The target is the CopG protein, and the binder is a nanobody of 124 residues.

Target sequence: MNRRHFFKSAGALAALSALPTMPALAAPAGPEVQVFKSPTCGCCGAWVEHMRAAGFTVKVTEVDDTTAARKRLGLPDRYGSCHTATVGGYVLEGHVPAAEVKRLLAAKPKAIGLAVPGMPPSAPGMDVPGRKDPYQVLLVDSTGQSTVFANYPK

Starting nanobody: QVQLVESGGGLVQAGDSLRVSCAGSGFRMKYWVTGWFRQAPGKEREFVASIANEGYTNYADSVRGRFTISRDNAESMMYLQMNSLKPEDTAVYYCAAWFSSDGLLRSLDEILYWGQGTQVTVSS

Structure prediction before any mutation:
């Protein structure tokens, strides 16, 4: 430990490399999708996989009563579906296509969020074979009124 | 095309056991609610058992404790193990598939696909 002791004291070179690589804060990923669903909702789970396949990070919280989550998040019941989610300060109700979520986040309109009411057979996560039933993605504003954000199928 | 095909029905004695099977094709079974219904002669089709995402199950009171529903999502197979069979269990047993957000079925019209049925006869 003669000369090596001095190098080991200054051997903070290895400690220096450790210090610069120690993450104090992780850079935030893009907005996480937080989903509230019943554990018995299989189509909700399929929608989660649709969102993950589109590149979203998704956190699932299983709840007994998704209506309570919708009410807490301020979305009127008439837009109700089988699950409620949040992303980037917006509410997503039901089987919203991931492409429309991306468009919402890019445009950043003043709104509560997007809704696909009910469980349309052709919506992502439902995917009933052979069904091409039309459905709308609704943009719900702060007054609870809505406009058509997208028509499906395209 | 979605198909549900039941098998394993037959004639058994009261007190016996029987297992019926449902083979599914053309859909991703794990994301659906699937279940068994039965129809005795002169009666309406009635719920027997269901299994949902993550293995959640429900049973009609008349079969609870005697019947066990199970599902193999990798093989797209659903099963009903029927133990301690009684003559009143005699019926055509149907496999069915639907969606539910809360595990409840409010009308048979919510069923999207039905199988053709398999006859179970329990003689005393």
């Amino acid at each position: 430990m003669n000369r090596r002791h001095f190098f080991k004291s200054a051997g903070a070179l290895a400690a220096l490399s450790a210090l610069p690589t120690m993450p104090a804060l992780a850079a935030p990923a893009g907005p996480e999708v937080q989903v509230f669903k019943s554990p018995t909702c299989g189509c909700c789970g399929a929608w989660v996989e649709h969102m993950r396949a589109a590149g979203f990070t998704v956190k699932v919280t299983e709840v007994d009563d998704t209506t309570a989550a919708r009410k807490r998040l301020g979305l009127p019941d008439r837009y109700g579906s089988c699950h409620t989610a949040t992303v980037g300060g917006y509410v997503l109700e039901g089987h919203v296509p991931a492409a429309e979520v991306k468009r919402l986040l890019a445009a950043k309109p003043k709104a509560i969020g997007l809704a696909v009411p009910g469980m349309p057979p052709s919506a992502p996560g439902m995917d009933v074979p052979g069904r091409k039933d039309p459905y709308q993605v609704l943009l719900v504003d702060s007054t609870g009124q809505s406009t058509v954000f997208a028509n499906y199928p395209k | 095309q979605v198909q549900l095909v039941e098998s394993g029905g037959g004639l058994v004695q009261a007190g016996d056991s029987l297992r019926v099977s449902c083979a599914g094709s053309g859909f991703r079974m794990k994301y659906w609610v699937t279940g068994w219904f039965r129809q005795a002669p002169g009666k309406e089709r009635e719920f027997v058992a269901s299994i949902a995402n993550e293995g959640y199950t429900n049973y009609a009171d008349s079969v609870r404790g005697r019947f066990t529903i199970s599902r193999d999502n990798a093989e797209s197979m659903m099963y009903l193990q029927m133990n301690s069979l009684k003559p009143e269990d005699t019926a055509v047993y149907y496999c069915a598939a639907w969606f539910s957000s809360d595990g409840l079925l409010r009308s048979l019209d919510e069923i999207l696909y039905w199988g053709q049925g398999t006859q179970v006869t329990v003689s005393s």

The site is mostly loops. One stretch, from target S38 to C41, leads into a helix carrying G42, C43, G45, A46 and E49. Other loops supply C82, the largely nonpolar M119, P121, M126, V128 and P129, and the charged R131. Numbering runs sequentially along each chain, without an antibody scheme.

All structures and binding effects here are computed, not measured. Each design makes its replacements in the best nanobody so far, called the reference, and is compared with it.

Problem: Evaluate N53S in CDR2: is the predicted binder better, worse or equivalent?

Solution: About equivalent. Binder N53 rests against target G42, while the shorter serine only grazes the target from P39 to G42. Binder F99 also loses its contact with target V128. These losses appear to cost little, and the starting design remains the reference.

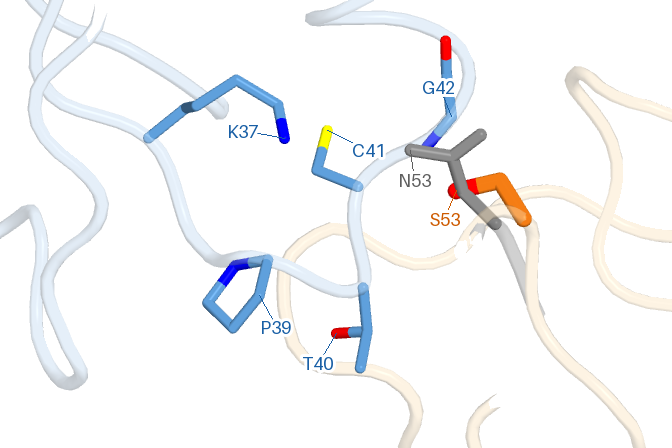
N53S beside target P39, T40, C41 and G42, with the old side chain in gray, the new one in orange and target residues in blue. Here and below, any dashes link polar atoms that lie close in one sampled model; only those that persist from model to model count as bonds in the text.

Problem: Say whether R28H with Y31T, both in CDR1, should hurt or help binding.

Solution: The pair is predicted to hurt greatly. In the reference, binder R28 brushes target A46, while Y31 lies across target G42, G45 and A46 and makes a backbone-to-backbone hydrogen bond with C43. The new design cannot be placed reliably on the target. Threonine may be too small to cover that helix face, but the two effects cannot be separated. Neither replacement is kept.

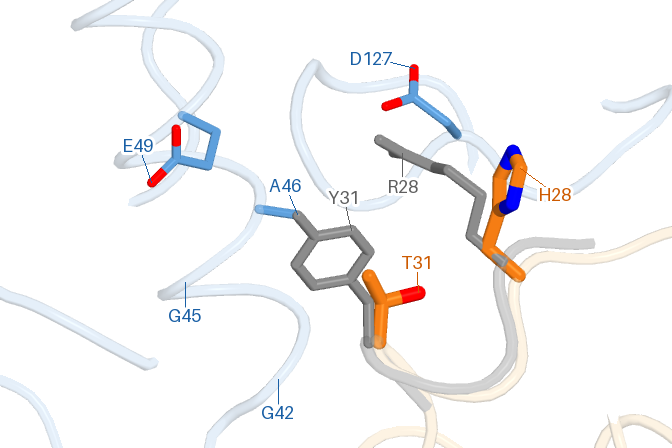
R28H and Y31T near target G42, G45, A46 and E49.

Problem: What is the net predicted effect on binding of D102Y with G103T in CDR3?

Solution: A large loss. Binder D102 and G103 each make only faint contact with target T40, and after replacement the modelled arrangement is too uncertain to interpret. Added bulk or the loss of glycine's flexibility could disturb the loop, but the contacts do not settle the cause. The reference stands.

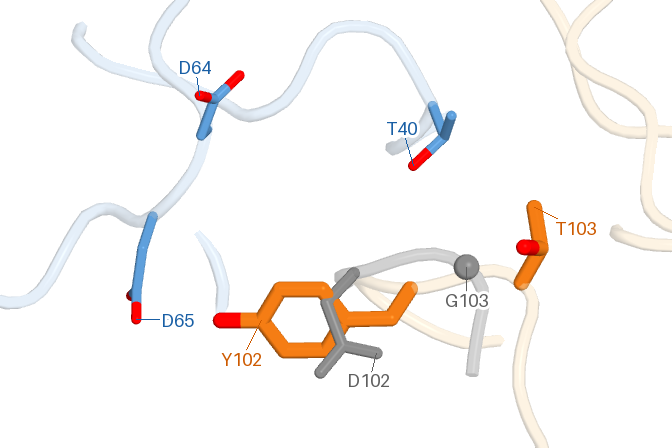
D102Y and G103T near target T40, D64 and D65.

Problem: Does Y113F in CDR3 reduce predicted binding?

Solution: No, it increases it. Both rings sit against target V128, and elsewhere binder N53 gains contact with target T40. Dropping the hydroxyl may suit a nonpolar neighbor such as valine, though the unchanged local contact leaves that an inference. Y113F joins the reference.

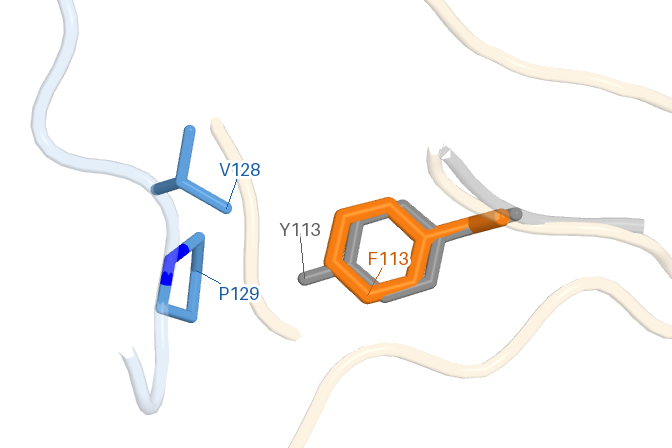
Y113F beside target V128 and P129.

Problem: With F113 in place, is N53S expected to strengthen or weaken the complex?

Solution: It does neither to any clear degree. Binder N53 now contacts target T40 and G42 and hydrogen bonds to the backbone of P39 and G42. Serine keeps only glancing contact there. Meanwhile binder W32 gains contact with target P129, and binder L112 with target V128, which may offset the lost bonds. The reference keeps N53.

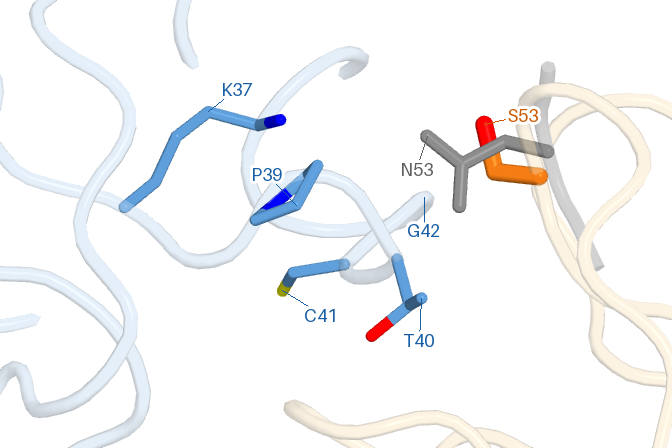
N53S beside target K37, P39, T40, C41 and G42.

Problem: Evaluate D102F in CDR3: is the predicted binder better, worse or equivalent?

Solution: Much worse. Binder D102 just reaches target S38 and T40, and phenylalanine there leaves no dependable model of the complex. This time one replacement is responsible. Both designs with a ring at 102 fare badly, suggesting that a bulky aromatic group fits poorly near these small polar residues, or upsets CDR3 itself. D102 stays.

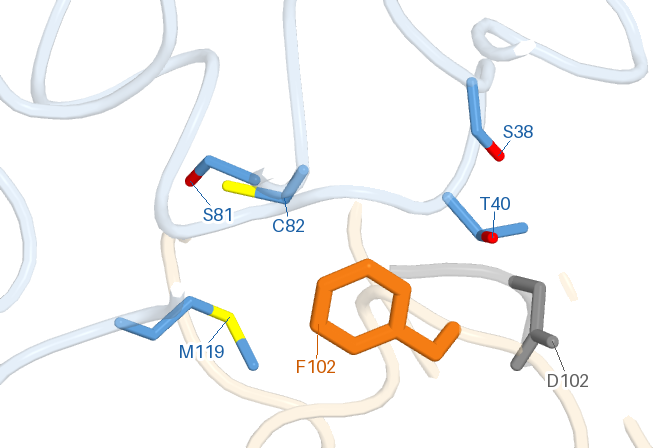
D102F near target S38, T40, S81, C82 and M119.

Problem: Say whether L112Y in CDR3 should hurt or help binding.

Solution: It is predicted to help. Binder L112 only skims target V128, whereas tyrosine settles against both V128 and P121. The neighboring binder F113 also gains contact with target P129. Flat aromatic rings often stack well on proline, and the longer reach probably lets tyrosine cover more of this nonpolar patch. The reference now carries Y112 and F113.

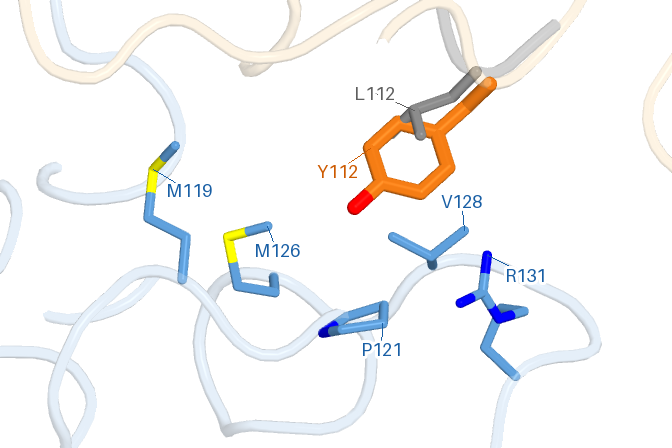
L112Y among target M119, P121, M126, V128 and R131.

Problem: What is the net predicted effect on binding of Y31L in CDR1?

Solution: A loss. Binder Y31 covers target G42, G45, A46 and E49, hydrogen bonds to E49, and shares a backbone hydrogen bond with C43. Leucine retains only the contact with A46. Glycines leave a helix face open for a flat ring, and a tyrosine hydroxyl can pair with glutamate. Leucine offers neither feature, which probably explains the decline. Y31 is retained.

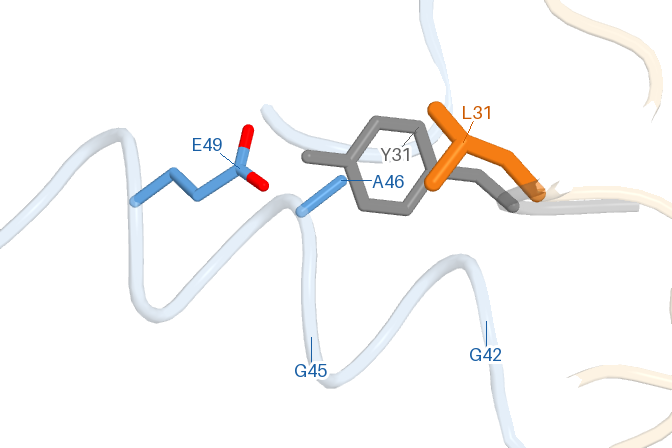
Y31L against target G42, G45, A46 and E49.

Problem: Does Y112Q in CDR3 reduce predicted binding?

Solution: Yes, sharply. The binder tyrosine's close fit against target P121 and V128 gives way to slight contact with V128 and R131, and binder F113 loses target P129. A new backbone hydrogen bond from binder G103 to target T40 does not make up the difference. A flexible, polar glutamine seems a poor cover for this patch. The design is set aside.

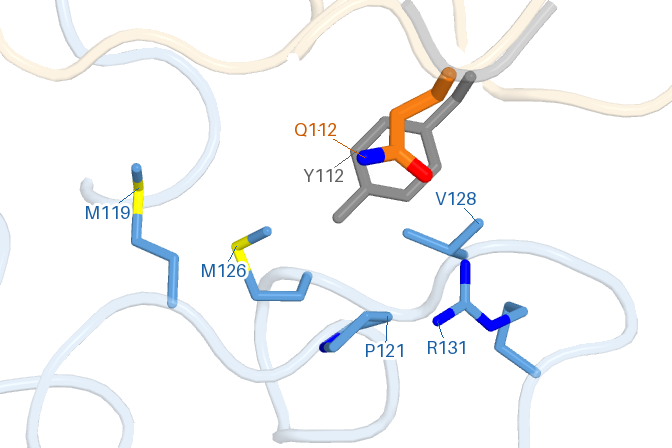
Y112Q among target M119, P121, M126, V128 and R131.

Problem: Is Y112W in CDR3 expected to strengthen or weaken the complex?

Solution: It weakens it. Tryptophan keeps the contacts with target P121 and V128 and adds R131, and binder G103 gains a backbone hydrogen bond to target T40. However, binder Y31 loses target G45, and binder F113 loses target P129. The larger ring may shift the nanobody enough to spoil its fit elsewhere. Y112 stays.

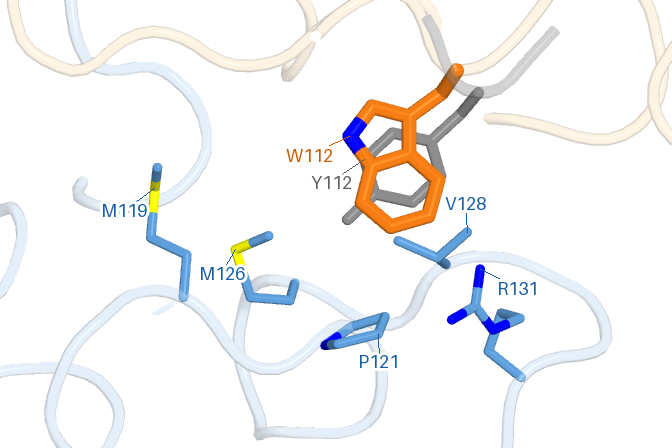
Y112W beside target P121, M126, V128 and R131.

Problem: Evaluate Y31D in CDR1 with F99S in CDR3: is the predicted binder better, worse or equivalent?

Solution: Far worse. In the reference, binder Y31 covers the target helix and bonds to E49, while binder F99 lies against target C43, M119, M126 and V128. With both rings gone, no trustworthy binding position emerges. Aspartate could be repelled by target E49, and serine offers the methionines little nonpolar surface, but either replacement or both could be responsible. Neither is kept.

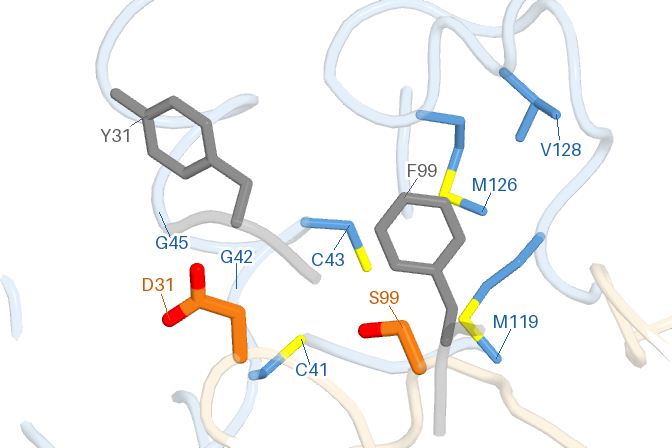
Y31D and F99S near target G42, C43, G45, M119, M126 and V128.

Problem: Say whether W32I in CDR1 should hurt or help binding.

Solution: It is predicted to hurt badly. Binder W32 leans on target V128, while isoleucine finds no consistent partner. Binder Y31 loses its backbone bond with target C43, binder A52 loses contact with target T40, and binder N53 loses its bond to the backbone of target P39. Binder Y112 does gain target M126. Such scattered losses suggest that tryptophan also helps position the binding loops. The reference is unchanged.

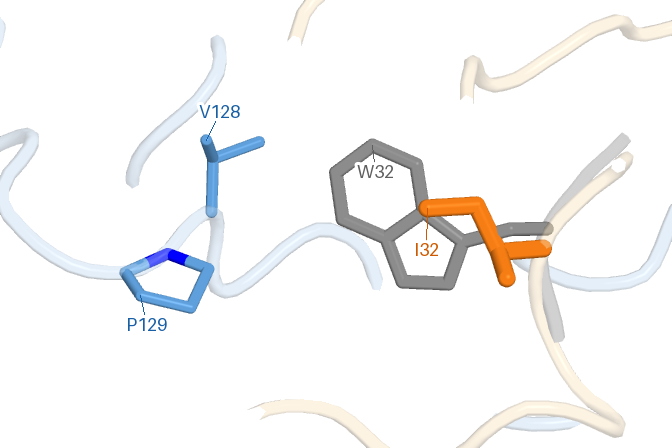
W32I near target V128 and P129.

Problem: What is the net predicted effect on binding of F99Y in CDR3?

Solution: Essentially none. Tyrosine keeps the contacts with target C43, M126 and V128, gives up M119, and adds a hydrogen bond to the backbone of M126. Binder Y31 loses its contact with target G45 and its backbone bond with C43. The gain and losses may roughly cancel, and the reference keeps F99.

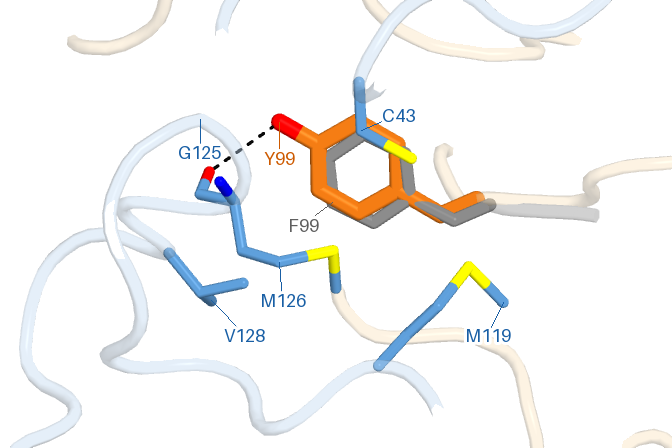
F99Y among target C43, M119, G125, M126 and V128.

Problem: Does F27L in CDR1 with Y112I in CDR3 reduce predicted binding?

Solution: Yes, greatly. Binder F27 brushes target P129, and leucine makes no lasting contact. Isoleucine at 112 lets go of target P121 and hardly reaches V128. Binder Y31 also loses target G45, and binder F113 loses target P129. The pattern resembles Y112Q, but a contribution from F27L cannot be excluded. Both replacements are dropped.

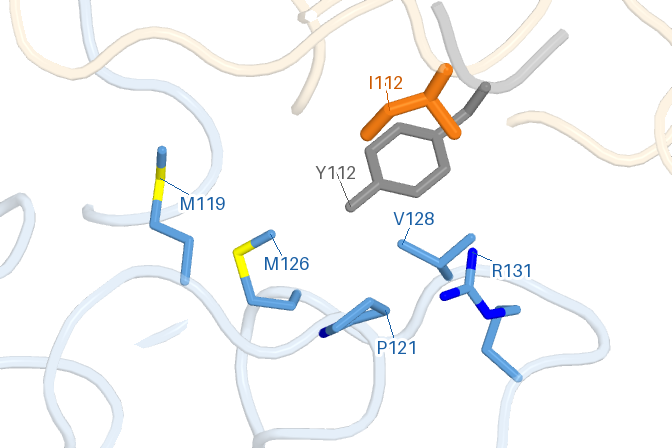
Y112I near target P121, M126, V128 and R131.

Problem: Is Y56E in CDR2 expected to strengthen or weaken the complex?

Solution: It weakens it. Binder Y56 rests on target P39 and T40, while glutamate holds only T40. Losing the ring against proline may matter, as may bringing a negative charge next to uncharged residues. The reference stands.

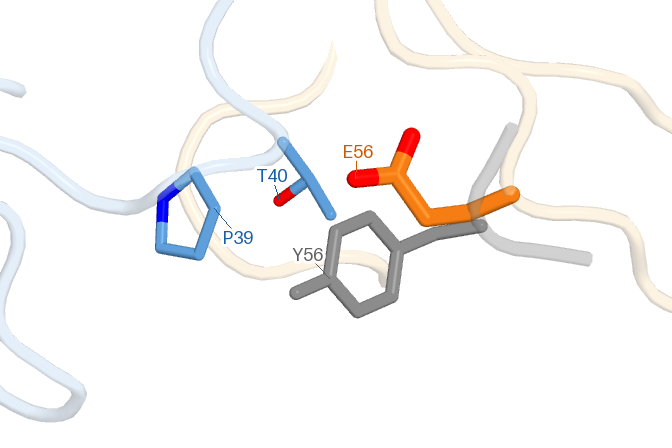
Y56E beside target P39 and T40.

Problem: Evaluate Y56S in CDR2 with F99L in CDR3: is the predicted binder better, worse or equivalent?

Solution: Better. Both positions actually touch less of the target: serine leaves P39 and only grazes T40, and leucine keeps M126 but gives up C43, M119 and V128. Binder Y31 also loses its backbone bond with target C43. In exchange, binder W32 gains target P129, binder E54 gains target T40, and binder D102 forms a backbone hydrogen bond to T40.

Smaller side chains may let the surrounding loops settle more closely, though neither replacement can be credited alone. Since this design also gives up the ring at 56, the trouble with Y56E may lie partly in its charge. Both replacements enter the reference.

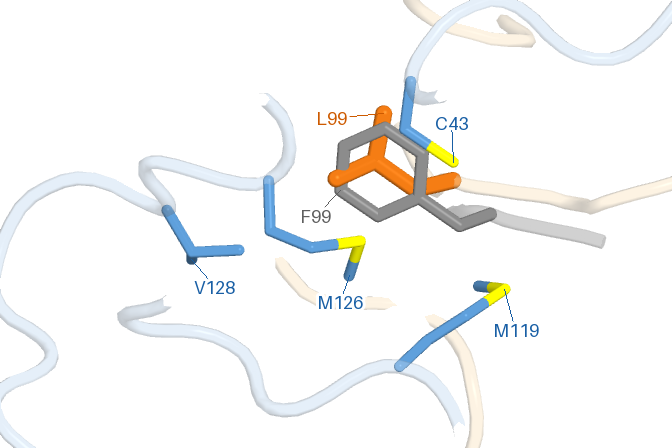
F99L near target C43, M119, M126 and V128.

The best design overall carries Y56S, F99L, L112Y and Y113F. It is predicted to bind far better than the starting nanobody, and its interface is modelled with confidence.

Final nanobody: QVQLVESGGGLVQAGDSLRVSCAGSGFRMKYWVTGWFRQAPGKEREFVASIANEGSTNYADSVRGRFTISRDNAESMMYLQMNSLKPEDTAVYYCAAWLSSDGLLRSLDEIYFWGQGTQVTVSS

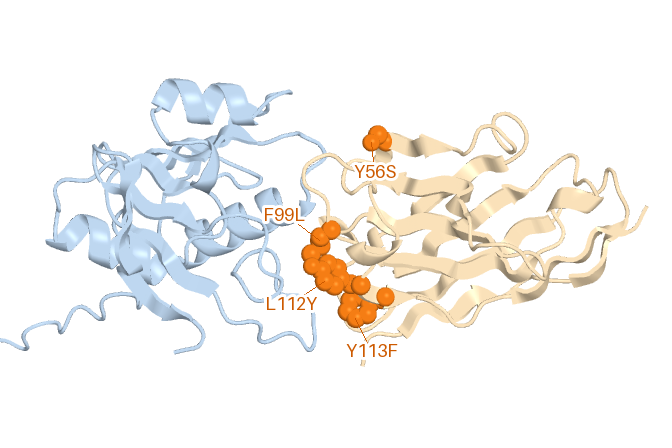
The whole final complex, with the target in pale blue, the binder in pale orange and the side chains that differ from the start as orange spheres.

For this target, the predictions favor aromatic cover of the nonpolar patch formed by P121, V128 and P129. That means tryptophan at binder position 32, phenylalanine at 113 and tyrosine at 112, where leucine, glutamine and tryptophan all do less well. On the target helix they favor binder Y31, with its ring over G42, G45 and A46 and its hydroxyl available to E49. Binder R28 also forms a salt bridge with target E49 in the final model, although its contribution is not isolated.

Around target P39 and T40, the favored residues are polar. Binder N53, E54 and D102 make the contacts there, and serine is tolerated at 53. Binder position 99 takes a nonpolar or aromatic side chain against target M126, with leucine favored in combination with serine at 56.

The predictions argue against an aromatic ring at binder position 102, glutamate at 56, and exchanging the rings at 31 or 32 for smaller aliphatic groups. They also favor judging each replacement by the whole interface, since a side chain that touches more of the target can cost its neighbors their fit.